The target is peptide methionine sulfoxide reductase MsrA 2 from Rhizobium meliloti: MLRLLFGFLVTCFLLLPARAAEPQYAIFAGGCFWCVESDFDAVPGVLETISGYAGGKSANPTYEDYAKGGHREVVRVKFDPDRVSYAELVGVLFRTTDPTDGDGQFCDRGFAYTTAIHALNERQAMDAKAEKIKAEAELGRPIVTPVEGAAKFWPAEDYHQDFGKRNPIRYWYYRNGCGRNRTVEKLWGDRAYAGVSH

The starting binder is a 119-residue nanobody (VHH): EVQLVESGGGLVQPGGSLRLSCAASGFLLFIYWMSWVRQAPGKGLEWIGRIDRIGSTAYNPSLQSLVTISRDNSKNTLYLQMNSLRAEDTATYYCARSLGPLLSYMDYWGQGTTVTVSS

Computed backbone of the complex, before any changes:
């Protein structure tokens, strides 16, 4: 009499959760950083925007002196790479600005208000250059936005952060009075603000 | 139509004070950088100072102790307060709209108001 006991061996596979990709950063100049910040805050996958200064030689720039120091107004964008790519963010920059304007943006003139991409690494520089070529082909015009190397980011003063949310009436008058939306819509047509949530 | 109209000029004695006004129409002052500039007889233009879109001021260092720039957004009016006036402050005073923080982008000017400092 041989009794075969079949023991069921339950192998418990521990399913480890997939790790979310680490957030990434991008630095863009698109004219007045109130408007650039507001537009990127409305992009799905953007986690944080910080308005600031970059690209100049002076240290510790302020709103009073950043332009004399050779800085642009910029926004540092923190994003989830699983939700939005760097290439898509470069595409948003082009379709929310006049990237054919080398002397400013809209009602704001001078170097400090020119468009630029401050690529933080070689992959970003390559992706930005590829997106610039695509945007030029789509627009049918040269894009003058430079793709520049890494620059030190200097946060702007607290009163500049989230300006559109904190000062909605004053921001609305500025944005409409400066003609940003009309100019972008005239330039890009149906592609204006592509990737920006309404 | 964009217009800037200065007022409040006139004859004043040395050591006196004067407040100039600049009434703007056709645009909102706080969208732009606003400057005061003067021209003494037979001289070039001299920048006095500016007020930015958030209300922060910067001045010509040679004038900073003598002048104050302010604005009233509800009246769309820019002001220049001048104190301890001297004969060399005799000039035509202009307000100007700027499209940026640097002096090279002033696109609209008033006709000016004349200040004469004389005993």
């Amino acid at each position: 009499m041989l009794r075969l006991l079949f023991g069921f061996l339950v192998t418990c596979f521990l399913l480890l959760p997939a790790r979310a990709a680490e957030p990434q950063y991008a630095i863009f100049a698109g004219g007045c950083f109130w408007c650039v910040e507001s537009d990127f805050d409305a992009v799905p996958g953007v986690l944080e925007t910080i308005s600031g200064y970059a690209g100049g030689k002076s240290a510790n720039p302020t709103y009073e002196d950043y332009a004399k120091g050779g800085h642009r107004e910029v926004v540092r964008v923190k994003f989830d790479p699983d939700r939005v790519s760097y290439a898509e963010l470069v595409g948003v920059l082009f379709r929310t600005t006049d990237p054919t304007d080398g002397d400013g943006q809209f009602c704001d003139r001078g170097f400090a208000y020119t468009t630029a991409i401050h690529a933080l690494n070689e992959r970003q520089a390559m992706d930005a250059k590829a997106e610039k070529i695509k945007a030029e082909a789509e627009l049918g015009r040269p894009i003058v936005t430079p793709v520049e190397g890494a620059a030190k980011f200097w946060p702007a003063e607290d009163y500049h952060q989230d300006f559109g949310k904190r000062n909605p009436i004053r921001y609305w008058y500025y944005r409409n009075g400066c003609g940003r939306n009309r100019t972008v819509e005239k330039l890009w047509g149906d592609r204006a603000y592509a990737g920006v949530s309404h | 139509e964009v217009q800037l109209v200065e007022s409040g000029g006139g004859l004043v004695q040395p050591g006196g004070s004067l407040r100039l006004s600049c009434a703007a129409s056709g645009f909102l002052l706080f969208i732009y950088w606003m400057s005061w500039v003067r021209q003494a007889p037979g001289k070039g233009l001299e920048w006095i100072g500016r007020i930015d879109r958030i209300g922060s001021t910067a001045y010509n260092p040679s004038l900073q102790s003598l002048v104050t720039i302010s604005r009233d957004n509800s009246k769309n009016t820019l002001y220049l307060q001048m104190n301890s006036l001297r004969a060399e402050d005799t000039a035509t005073y202009y307000c100007a709209r700027s499209l940026g923080p640097l002096l090279s982008y002033m696109d609209y000017w008033g006709q000016g108001t004349t200040v004469t400092v004389s005993s």

Residues are numbered sequentially along each chain, not by an antibody scheme. All structures and binding effects here are computed predictions, so experiments might show something different.

The site on the target combines helices and loops. It offers aromatic side chains, including Trp34, Tyr63, Tyr113, Tyr159 and Tyr174, alongside charged ones such as Glu64, Asp108, Arg109 and Arg170. The nanobody meets it with its three binding loops, CDR1, CDR2 and CDR3. Each candidate is built from, and compared with, the best design so far, called the template.

The first candidate combines I31M, I54F and A58K, and binding is expected to fall sharply. In the template, binder Ile31 rests against target Tyr174 and Gly177, binder Ile54 nestles among target Trp34, Tyr63, Tyr159 and His160, and binder Ala58 grazes target Glu64. The candidate cannot be placed reliably on the target. A phenylalanine might crowd the aromatic cluster, but any of the swaps could be responsible.

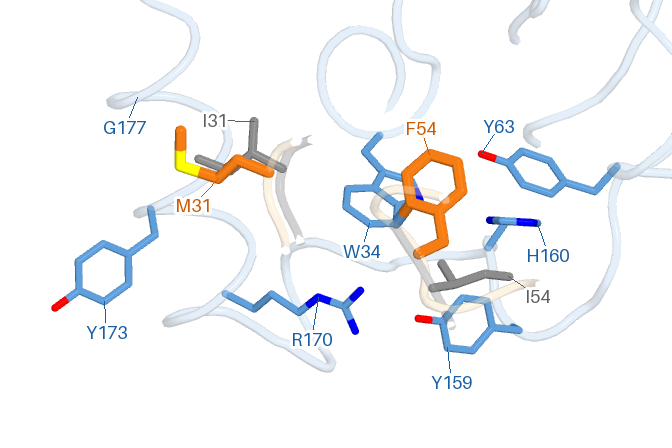
I54F and I31M near target Trp34, Tyr63, Tyr159 and Gly177, with old side chains gray, new ones orange and target residues blue. Throughout, dashed lines are the polar contacts of just the one model drawn; the description keeps to bonds found in a majority of the models.

Y105F, in CDR3, is a predicted setback. Binder Tyr105 lies against target Arg109 and Gly110 and hydrogen-bonds to target Asp103. Phenylalanine keeps the packing but lacks the hydroxyl for that bond. Perhaps a bulky ring suits this polar spot less well without its polar anchor. The template stays.

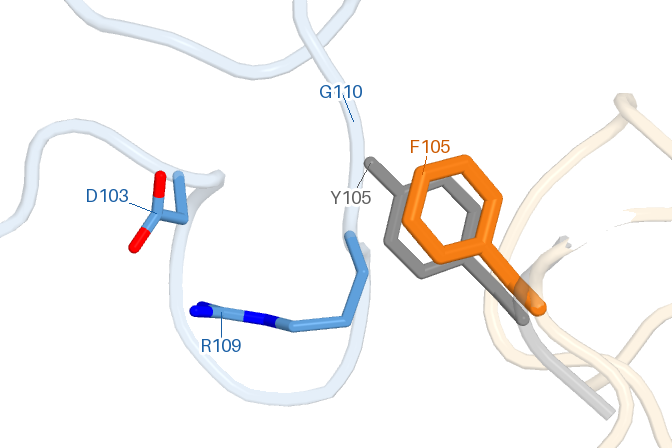
Y105F beside target Asp103, Arg109 and Gly110.

With D52N, I54V and A58L, all in CDR2, the binder is predicted to be far looser than the template. Binder Asp52 originally leans on target Tyr63. The swaps remove its charge, shorten the side chain in the aromatic cluster and add bulk near target Glu64. No dependable complex emerges to show which change matters, and the candidate is dropped.

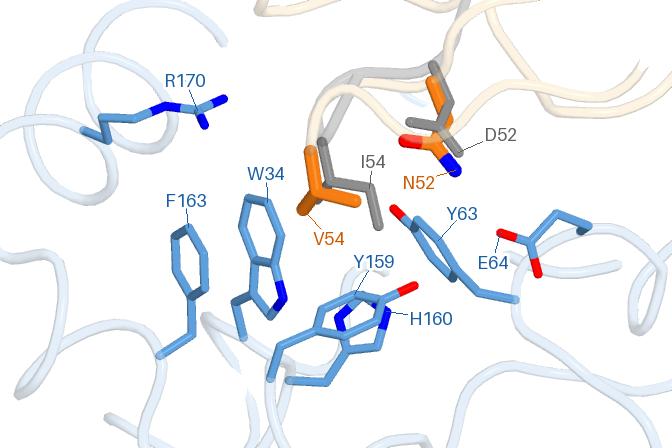
I54V and D52N among target Trp34, Tyr63, Glu64 and Tyr159.

Together, the CDR1 swaps L28F, F30Y and I31M make the nanobody bind about as well as the template in the prediction, although it sits differently. Binder position 28 leaves target Tyr173 and finds no steady partner. Position 30 moves from target Arg170 and Tyr173 to Tyr63 and Glu64. Binder Met31 meets target Tyr63, Tyr159 and His160, with a backbone hydrogen bond to Arg170. Similar outcomes can thus hide quite different interfaces. The template is retained.

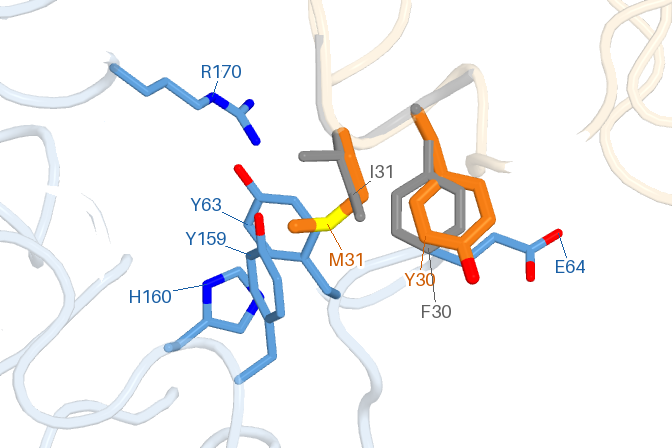
I31M and F30Y near target Tyr63, Glu64, Tyr159 and His160, with the old binder laid onto the new pose.

Once L28I, D52N and R53K are introduced, the modelled interaction strengthens. Binder Lys53 preserves the arginine's salt bridge to target Asp108, its packing against Trp34 and Tyr174, and its hydrogen bonds with Tyr174 and Arg170, while adding one to Tyr113. Binder Asn52 stays on target Tyr63 and now hydrogen-bonds to Glu64, whereas binder Ile28 only brushes target Tyr173.

Elsewhere, binder Arg50 gains a salt bridge to target Glu64, binder Trp33 a hydrogen bond to target Tyr113, and binder Leu102 contact with target Lys68. Removing a negative charge near Glu64 plausibly helps, though no swap can be credited alone. All three pass into the new template.

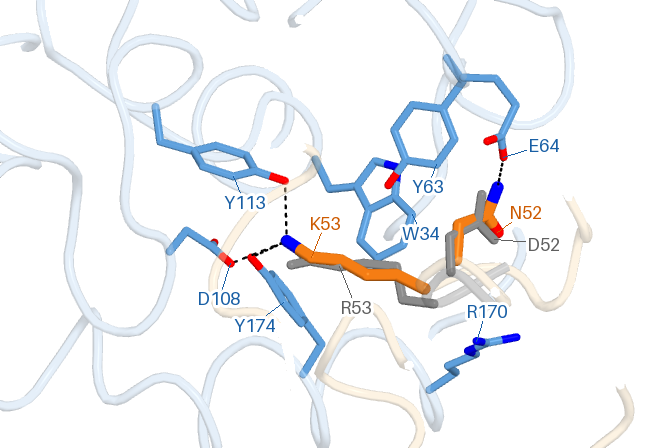
R53K and D52N with target Tyr63, Glu64, Asp108, Tyr113 and Tyr174.

For W33R, the computed verdict is strongly unfavorable. Binder Trp33, in CDR1, presses against target Tyr63 and hydrogen-bonds to Tyr113, and with arginine there the nanobody has no convincing placement. A flexible, charged chain probably cannot replace the broad, rigid ring at this aromatic surface. Tryptophan stays.

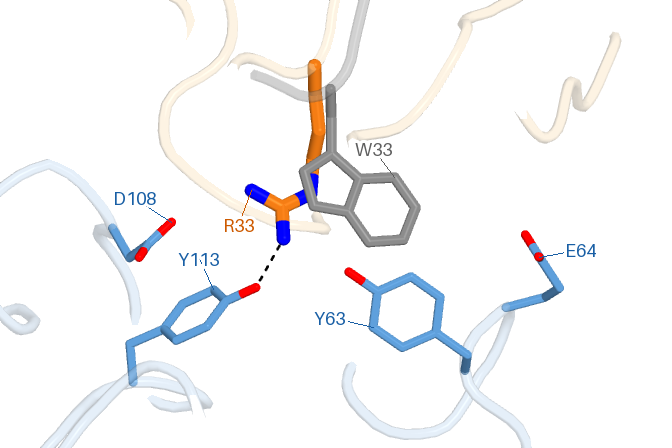
W33R near target Tyr63, Glu64, Asp108 and Tyr113.

With A58T, binding is expected to stay about level with the template. The threonine's hydroxyl turns simple contact with target Glu64 into a hydrogen bond. Meanwhile, binder Trp33 gains contact with Glu64 but loses its bond to target Tyr113. These changes may offset each other, and the swap is not kept.

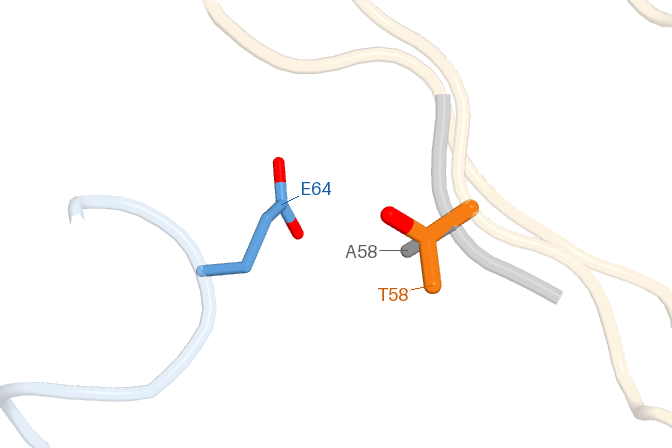
A58T beside target Glu64.

N52G amounts to a large predicted setback. Glycine removes the side chain that lies on target Tyr63 and bonds to Glu64, and the binding arrangement becomes uncertain. Glycine also frees the backbone, so CDR2 may lose its shape as well as its contacts. The template keeps Asn52.

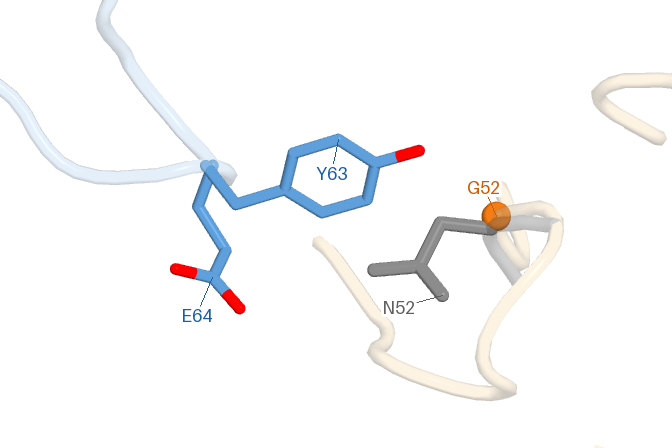
N52G beside target Tyr63 and Glu64.

With Y105D, the binder is predicted to be tighter than the template. Binder Asp105 only skims target Arg109, giving up the tyrosine's packing and its bond to target Asp103. Binder Pro101 gains contact with target Ala112, and binder Trp33 trades its bond to target Tyr113 for contact with Glu64.

These contacts do not readily explain the gain, although a small acid may benefit from the positive charge of Arg109. Since both phenylalanine and aspartate lose the Asp103 bond, with opposite outcomes, that bond alone cannot be what decides this position. Asp105 joins the template.

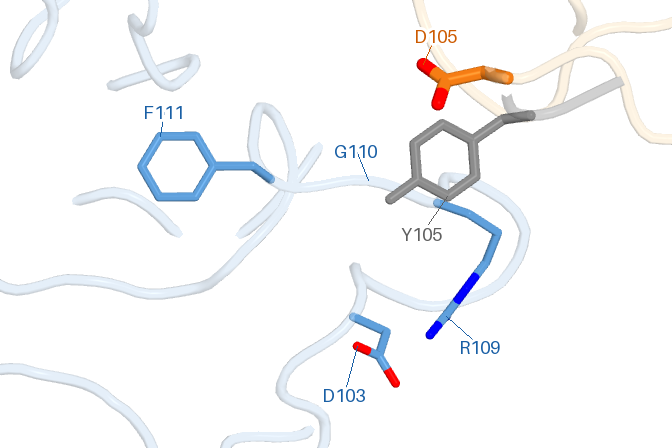
Y105D near target Asp103, Arg109, Gly110 and Phe111.

L102E makes the nanobody bind worse in the model. Binder Leu102, in CDR3, covers target Ala67 and Lys68, while glutamate hardly reaches Ala67 and forms no salt bridge with the lysine. This patch seems to reward nonpolar contact, which even lysine can offer through its long carbon chain. Leucine is retained.

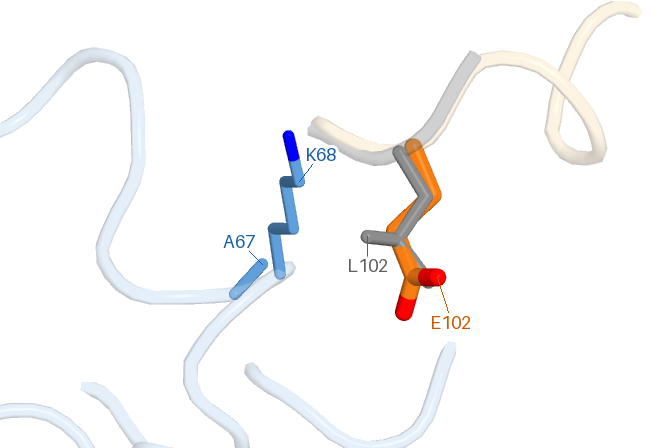
L102E beside target Ala67 and Lys68.

Once K53R, I54V and P101A are introduced, the predicted interaction weakens greatly. Binder Arg53 keeps the lysine's partners, and binder Val54 still touches the aromatic cluster. The clearest loss is in CDR3, where Pro101 fits against target Tyr66, Ala67, Ala112 and Tyr113, but alanine reaches only Tyr66. Losing the proline's surface and stiffness is a reasonable explanation, though the combined swaps leave it unproven. None is carried forward.

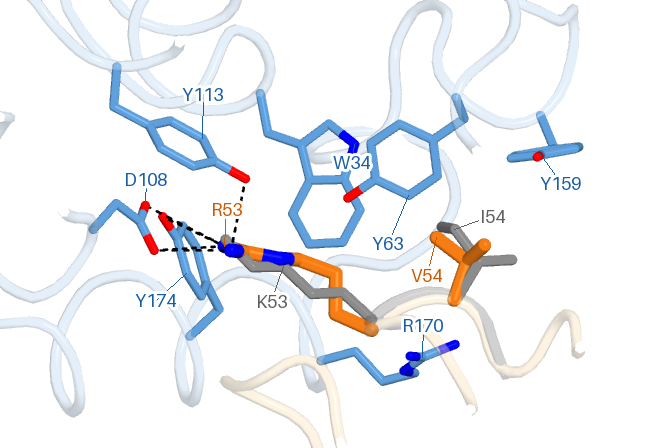
K53R and I54V among target Trp34, Tyr63, Asp108, Tyr159 and Tyr174.

For L99G, the computed verdict is favorable. This CDR3 position shares a backbone-to-backbone hydrogen bond with target Arg109, which glycine preserves while shedding the leucine's packing. In CDR2, Ile54 gains contact with target Tyr63, while binder Asn52 loses its bond to target Glu64 and binder Lys53 parts from target Trp34. The contacts alone do not account for the improvement; glycine may let the loop settle with less strain. This candidate becomes the template.

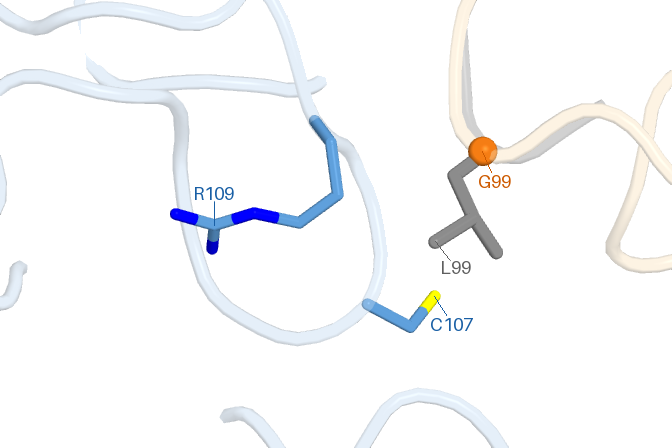
L99G near target Cys107 and Arg109.

When A58T is tried on this newer template, binding is expected to remain about level. Threonine again hydrogen-bonds to target Glu64, and binder Asn52 recovers its own bond there, but binder Ile54 loses touch with target Tyr63. New hydrogen bonds may bring little because they replace bonds to water. Alanine stays.

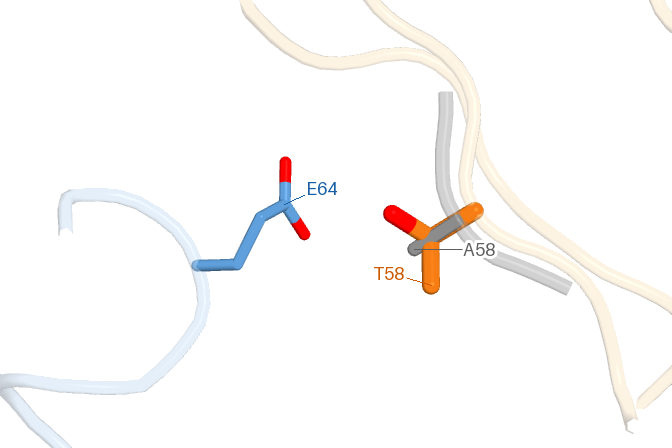
A58T next to target Glu64.

R50D is a severe predicted setback. Binder Arg50, in CDR2, holds target Glu64 through both a salt bridge and a hydrogen bond to its backbone. With aspartate, no trustworthy bound structure is found. The shorter side chain probably loses both interactions and sets a negative charge opposite another, and the swap is discarded.

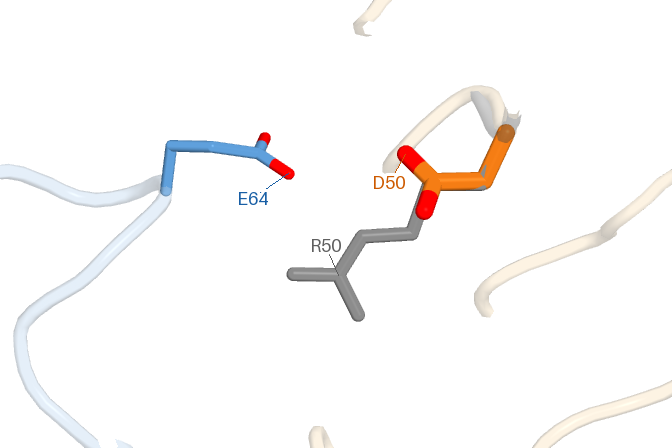
R50D near target Glu64, with the variant laid onto the earlier design's pose.

With Y32F, N52D and A58I, the binder is predicted to be looser than the template. The swapped residues keep their respective target partners, Cys107, Tyr63 and Glu64. However, Glu64 loses its salt bridge with binder Arg50 and its contact with binder Trp33. Restoring an acid at binder position 52 may disturb this region, mirroring the earlier gain of that bridge in a candidate containing D52N, but the other swaps could contribute. The template stands.

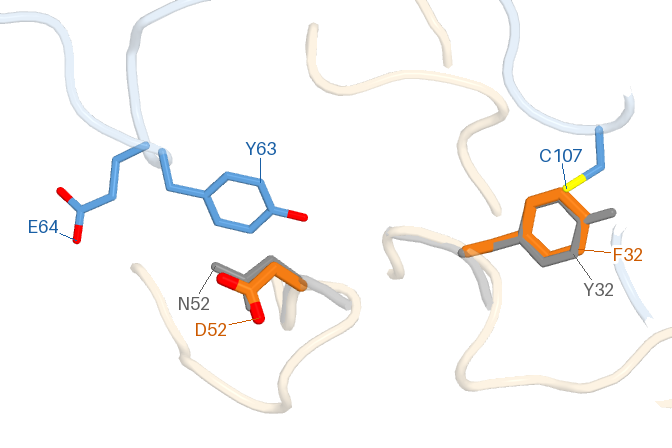
N52D and Y32F with target Tyr63, Glu64 and Cys107.

The best design overall carries L28I, D52N, R53K, L99G and Y105D. Its interface is modelled with confidence, and it is predicted to bind far better than the starting nanobody.

Its sequence is: EVQLVESGGGLVQPGGSLRLSCAASGFILFIYWMSWVRQAPGKGLEWIGRINKIGSTAYNPSLQSLVTISRDNSKNTLYLQMNSLRAEDTATYYCARSGGPLLSDMDYWGQGTTVTVSS

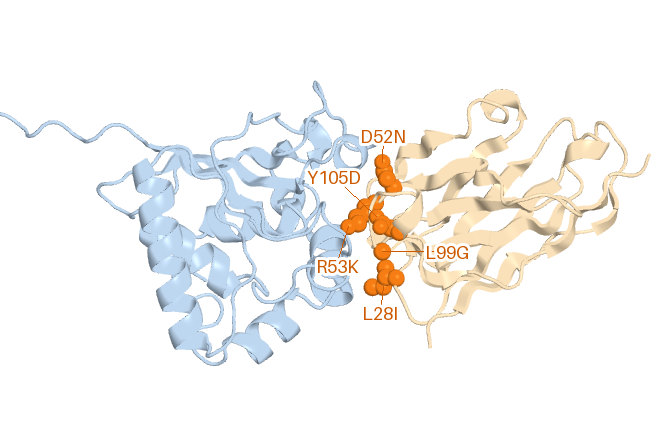
The whole final complex, with the target pale blue, the binder pale orange and side chains that differ from the start as orange spheres.

The predictions favor a binder whose CDR2 complements the target's acids, with Arg50 facing target Glu64, Lys53 facing target Asp108, and a neutral, polar Asn52 against target Tyr63. Around these, binder Trp33 supplies a broad ring and Ile54 a branched nonpolar side chain for the aromatic surface, supported by binder Phe30, Ile31 and Tyr32. The preferences for lysine at 53, isoleucine at 54 and asparagine over aspartate at 52 rest only on combined swaps.

In CDR3, the predictions favor glycine at 99, aspartate at 105, and nonpolar packing from Leu102 and probably Pro101. Binder position 58 accepts alanine or threonine about equally. The changes to avoid in the binder are an acid at 50 or 102, arginine at 33, glycine at 52 and phenylalanine at 105.